The starting design is a 63-residue helical minibinder, modelled with its second and third helices lying against strands and loops of its target, a class I SAM-dependent methyltransferase from Ancylobacter.

The target sequence, which may be one domain of the protein: MEPHMTARERVLFENCLGRAGSYMEFGAGGSTLLADRLVKGPVYCVESDPAWIDKMRALASSTDYERRFIFADIGPTGRWGRPLKPQGEVDYGNYHEHIWNEIGRSFDLYLIDGRFRVACFCQALLRAGPDARLMVHDYRSRPHYHALETVAVAVSEVEDLTVFQRRTDASDERLRALIGDYGNVVD

The starting binder: MTDRELKREALDLLARGEKRGILSTEELNDFGYPVRYSGNRLNLESLYRELREDIDADDRRRQ

All structures and binding outcomes here come from computation, and none has been measured. On binder helix 2, E27 and F31 meet target R79, while D30 and Y33 rest on target L84 and P86. On helix 3, L42 lies against target H144 and V185, and N43 hydrogen-bonds to the target backbone at N184 and V186. Further along, binder S46, R49, E50 and D54 form a polar network with target R79, R82 and D187. Each mutant is made from the best design so far, called the parent, and compared with it.

What does Y33→W + D54→E do, given that binder Y33 rests on target P86 and hydrogen-bonds to E89, while binder D54 forms a salt bridge with target R79?

The mutant scores far below the parent and is dropped. It cannot be placed reliably on the target, so its contacts are unknown. Tryptophan lacks tyrosine's hydroxyl and glutamate reaches further than aspartate, but neither substitution can be blamed separately.

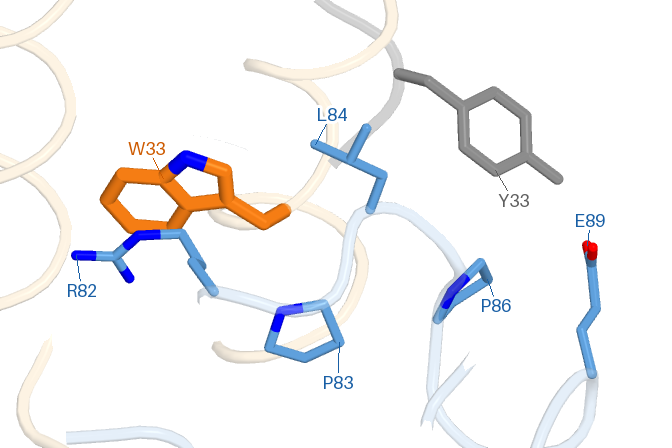
Y33→W laid onto the parent's pose, with the old side chain in gray, the new one in orange and target R82, P83, L84, P86 and E89 in blue. These views use one predicted model apiece and draw its polar contacts as dashes; some don't hold up in repeat predictions, and the text doesn't count them.

Binder E50 lies against target R79 and forms salt bridges with R79 and R82. How does E50→Y fare?

It is predicted to be severely damaging, and the starting design remains the parent. No dependable binding arrangement emerges. A bulky, neutral ring probably cannot stand in for a carboxylate beside these positively charged arginines.

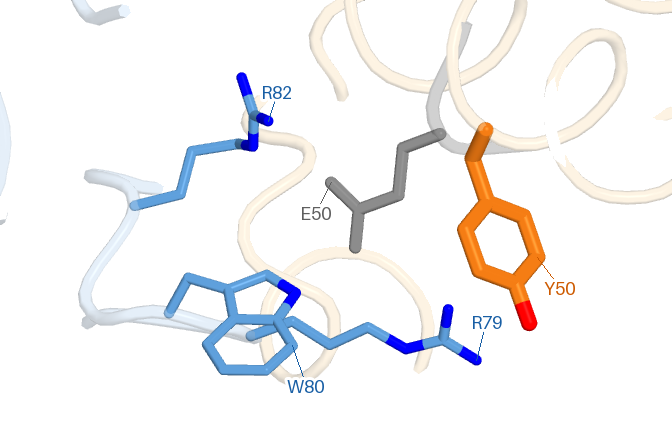
E50→Y laid onto the parent's pose, beside target R79, W80 and R82.

Binder E18, on helix 1, makes no lasting contact with the target. What follows from E18→H?

This mutant scores far above the parent and takes its place. H18 has no steady partner on the target either, but the interface shifts. Backbone hydrogen bonds now link binder I22 to target R79 and binder N43 to target R82, binder F31 reaches target L84, and binder E50 loses its salt bridge to R79. An indirect effect on the binder's charge or helix packing is possible, though the contacts do not reveal the cause.

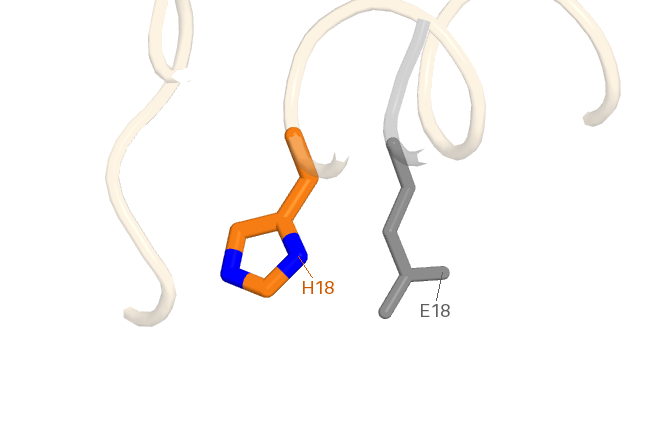
E18→H on the binder, with no target residue near enough to be drawn.

Binder R49 forms a salt bridge with target D187 while lying against the like-charged target R142. What is the effect of reversing its charge with R49→E?

The reversal is predicted to be damaging and is not kept. E49 holds no steady contact, even with R142, and elsewhere binder F31 leaves target R82 and L84. The pairing with D187, which glutamate would tend to repel, seems to be worth more than relief from a nearby positive charge.

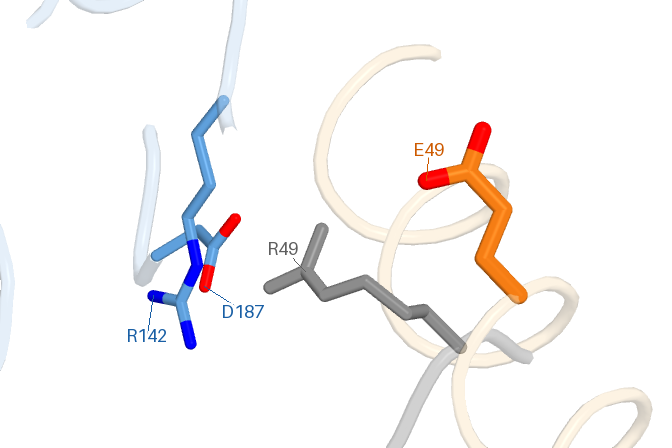
R49→E with target R142 and D187.

How does the design respond to F31→E, at a helix 2 position whose ring sits against target W80, R82 and L84?

It scores far below the parent, so F31 stays. The mutant has no trustworthy placement on the target. Although R82 offers a positive charge, this site likely needs a nonpolar group to cover the tryptophan and leucine, and a carboxylate would be costly to bury there.

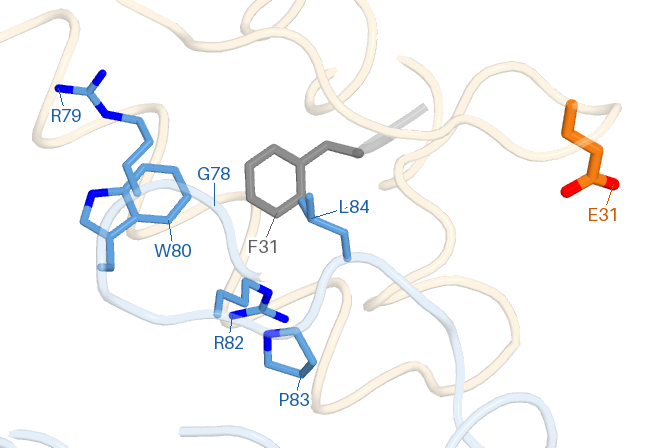
F31→E laid onto the parent's pose, among target G78, R79, W80, R82, P83 and L84.

In the current parent, binder E50 touches target W80 and forms salt bridges with R82 and R115. What happens with E50→D?

The substitution is predicted to be advantageous and joins H18 in the new parent. D50 keeps W80 and the R82 salt bridge but gives up R115, while binder F31 gains contact with target G78 and R79. The shorter acid may preserve the important charge pair while letting helix 2 settle more snugly.

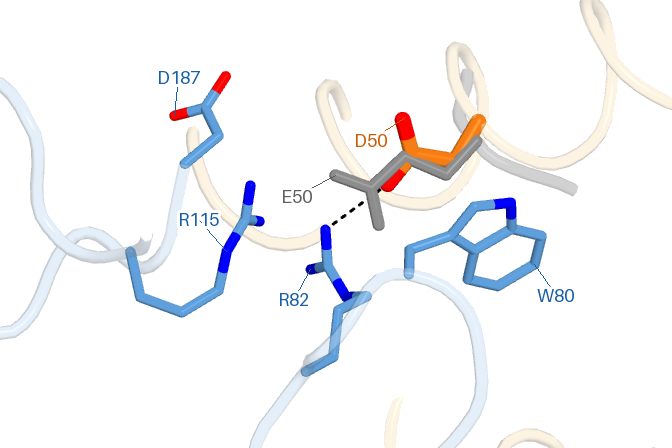
E50→D with target W80, R82, R115 and D187.

With binder D50 now touching target W80 and paired with R82, what does D50→M do?

The mutant scores far below the parent, and aspartate is retained. M50 lies against target R79 instead, and binder I22, L23 and E27 each lose a contact with that arginine. Since both acids serve here while methionine and tyrosine do badly, negative charge appears to be the main requirement at position 50.

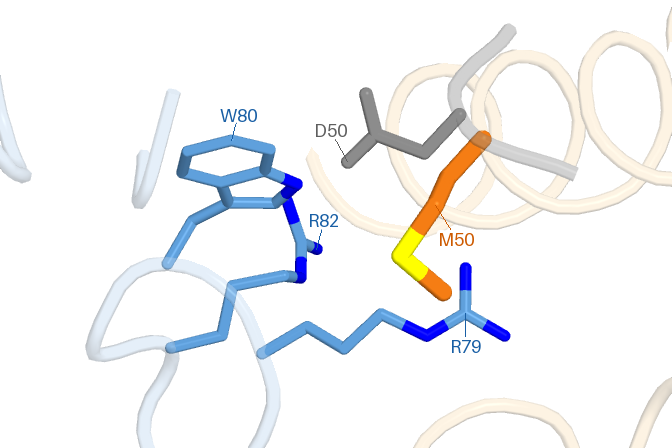
D50→M with target R79, W80 and R82.

Binder P34 sits in helix 2 without a consistent partner on the target. How does P34→L compare with the parent?

It scores above the parent and is carried forward. L34 nestles against target R82, L84, K85 and P86, and neighbouring binder Y33 regains its hydrogen bond to target E89. Leucine plausibly covers nonpolar surface that proline leaves unused. Replacing proline may also steady the helix by restoring a backbone hydrogen-bond donor.

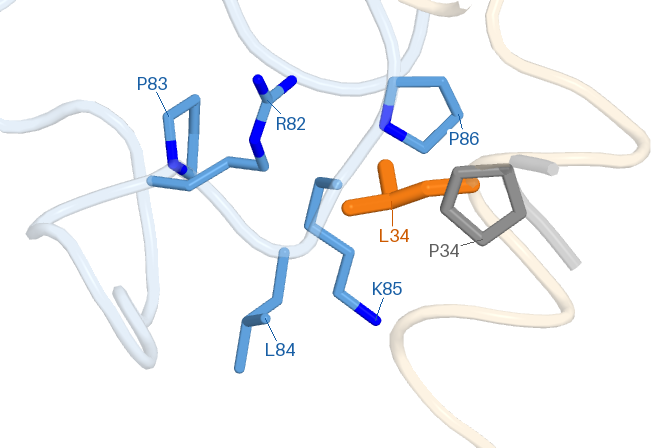
P34→L with target R82, P83, L84, K85 and P86.

Binder L23, in the loop before helix 2, leans on target R79. What comes of L23→E?

This substitution is predicted to be damaging, and leucine stays. E23 keeps touching R79 and adds a salt bridge to it, but binder I22 loses its backbone hydrogen bond to that residue. Binder F31 also parts from target R82, and binder L47 from target W80. The added charge pair apparently does not repay the disturbance around it.

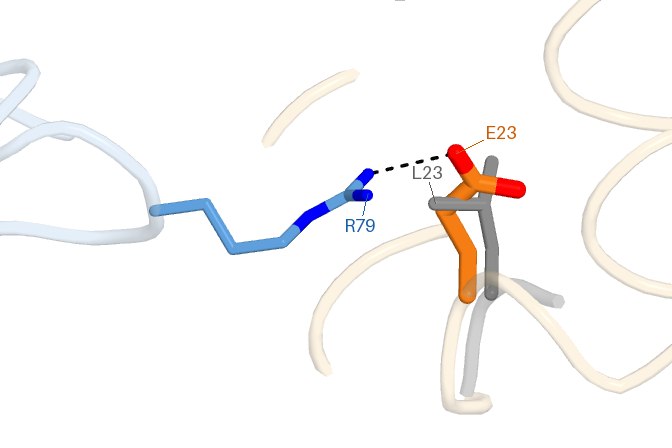
L23→E beside target R79.

Binder E27 forms a salt bridge with target R79. Where does E27→L leave the design?

The change is predicted to be tolerated, with no clear gain, so the parent stands. L27 only grazes target G78, R79 and L84. The lost salt bridge therefore seems to contribute little, as is common for charge pairs that must compete with water.

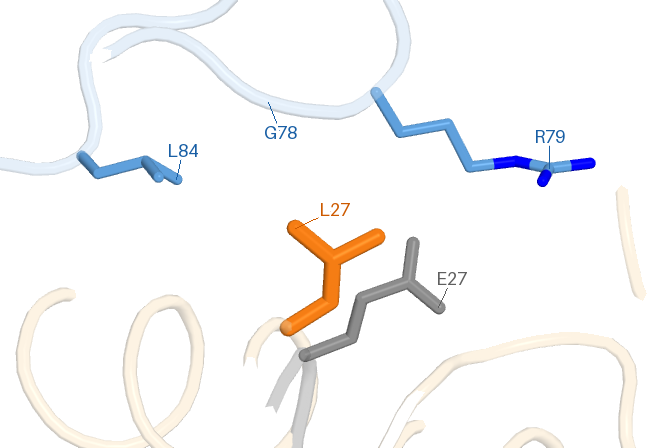
E27→L with target G78, R79 and L84.

Binder F31 now contacts target R79, W80, R82 and L84, while binder S46 hydrogen-bonds to target R82 and touches D187. What is the result of F31→L + S46→D?

The pair scores below the parent and is set aside. L31 retains only W80. D46 forms a salt bridge with R82 but brings its negative charge up against D187. Thinner nonpolar coverage, charge repulsion or both could explain the decline, and this mutant cannot separate them.

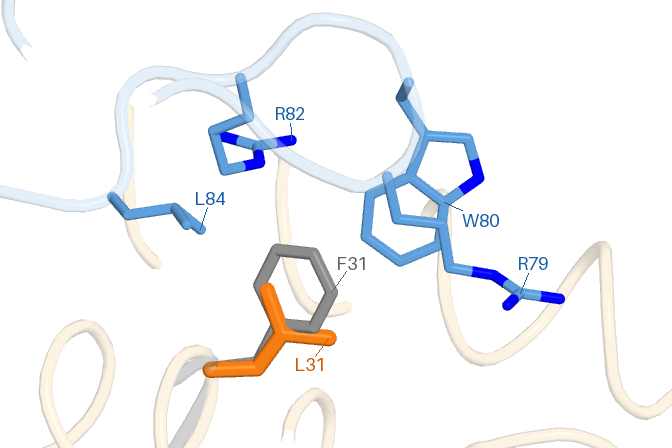
F31→L with target R79, W80, R82 and L84.

On binder helix 3, L47 lies against target W80 and R82, and L51 also meets W80. How does L47→S + L51→M turn out?

Together they are predicted to be damaging, and both leucines remain. S47 hydrogen-bonds to R82 but no longer reaches W80, whereas M51 still touches that ring. Uncovering part of the tryptophan is a reasonable explanation, although neither substitution is tested alone.

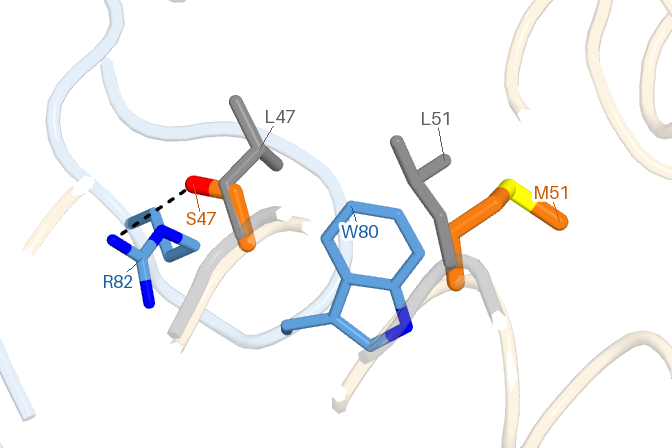
L47→S + L51→M with target W80 and R82.

Binder D30 rests on target L84, and binder Y48 has no steady contact across the interface. What does D30→A + Y48→R bring?

This mutant scores above the parent, and both substitutions are kept. A30 still touches L84, and R48 finds no lasting partner on the target. Nearby, binder I22, L23 and E26 gain packing against target R79, W80 and L84 respectively, while the salt bridge from binder E27 is among the contacts lost. Alanine may suit a leucine neighbour better than a charged aspartate does, but an indirect contribution from R48 cannot be excluded.

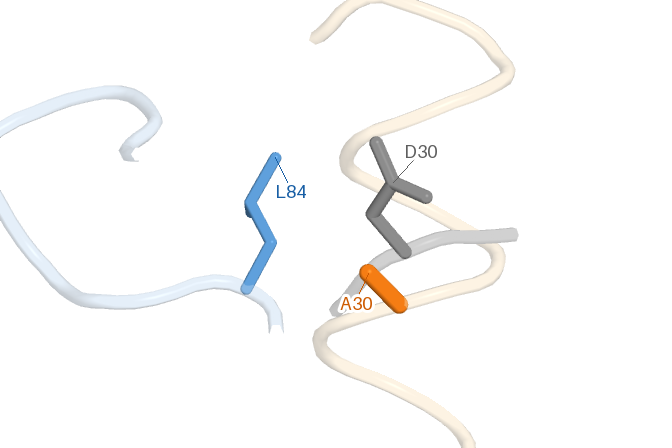
D30→A beside target L84.

Binder L44 belongs to helix 3 but does not steadily engage the target. What is the effect of L44→V?

The mutant scores about level with the parent and is not adopted. V44 is similarly uninvolved, which probably explains why a smaller nonpolar side chain makes little difference.

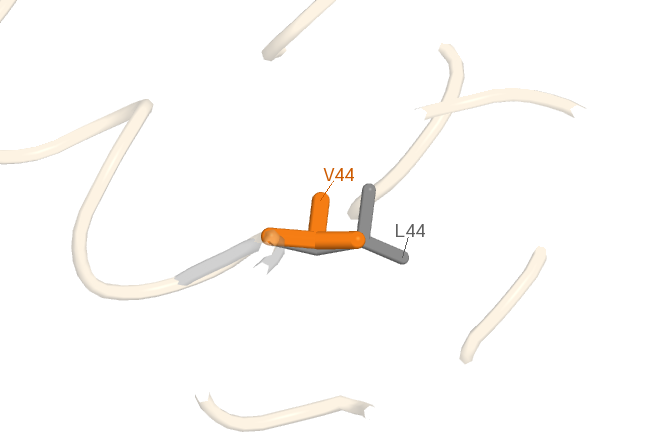
L44→V on the binder, with no target residue close enough to appear.

Binder L23 now touches both target R79 and W80. How does L23→I fare?

It is predicted to be tolerated but brings no advantage, leaving the parent unchanged. I23 keeps W80 and loses R79. Set beside the glutamate result, this suggests that nonpolar character matters more here than the exact branching of the side chain.

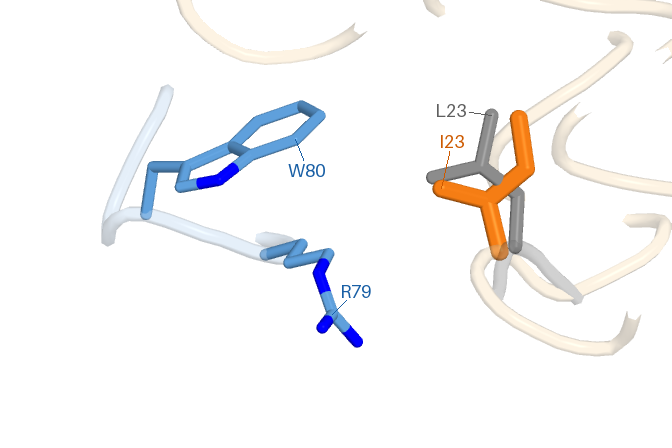
L23→I with target R79 and W80.

The best design overall carries E18→H + D30→A + P34→L + Y48→R + E50→D. It scores far above the starting design, and its interface is predicted with confidence.

Its sequence: MTDRELKREALDLLARGHKRGILSTEELNAFGYLVRYSGNRLNLESLRRDLREDIDADDRRRQ

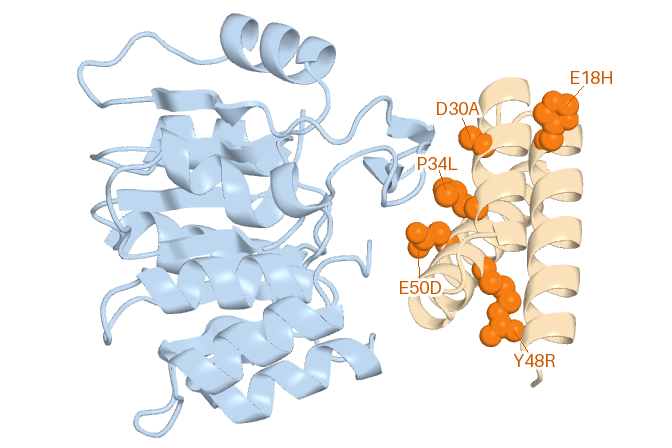
The whole final complex, with the target in pale blue, the binder in pale orange and the side chains that differ from the start as orange spheres.

The predictions favor a binder that covers the target's stretch from R79 to P86 with nonpolar side chains. Binder F31 spans target W80, R82 and L84, while binder L23, L47 and L51 gather around W80. Leucine is preferred to proline at binder position 34, where it reaches target P86. Alanine fits at position 30 against target L84, though its predicted benefit is seen only together with R48.

Among charged positions, the predictions favor an acid at binder position 50 to pair with target R82, with aspartate ahead of glutamate, and arginine over glutamate at 49, facing target D187. Binder L42 against target H144 and V185, and binder N43 bonded to the target backbone, appear in both the starting and final designs, but neither is tested by substitution. Away from the interface, histidine is strongly favored over glutamate at binder position 18, for reasons the contacts leave open.

The changes predicted to do harm are a bulky neutral residue at binder position 50, an acid at 23, 31 or 49, and the paired substitutions that shrink F31 or L47. The target's arginines do not reward every nearby acid: the mutants that add salt bridges from binder positions 23 and 46 score below their parents, and the bridge from 27 appears dispensable. The modelled interface does best with a well-placed carboxylate at target R82 and close nonpolar packing around W80 and L84.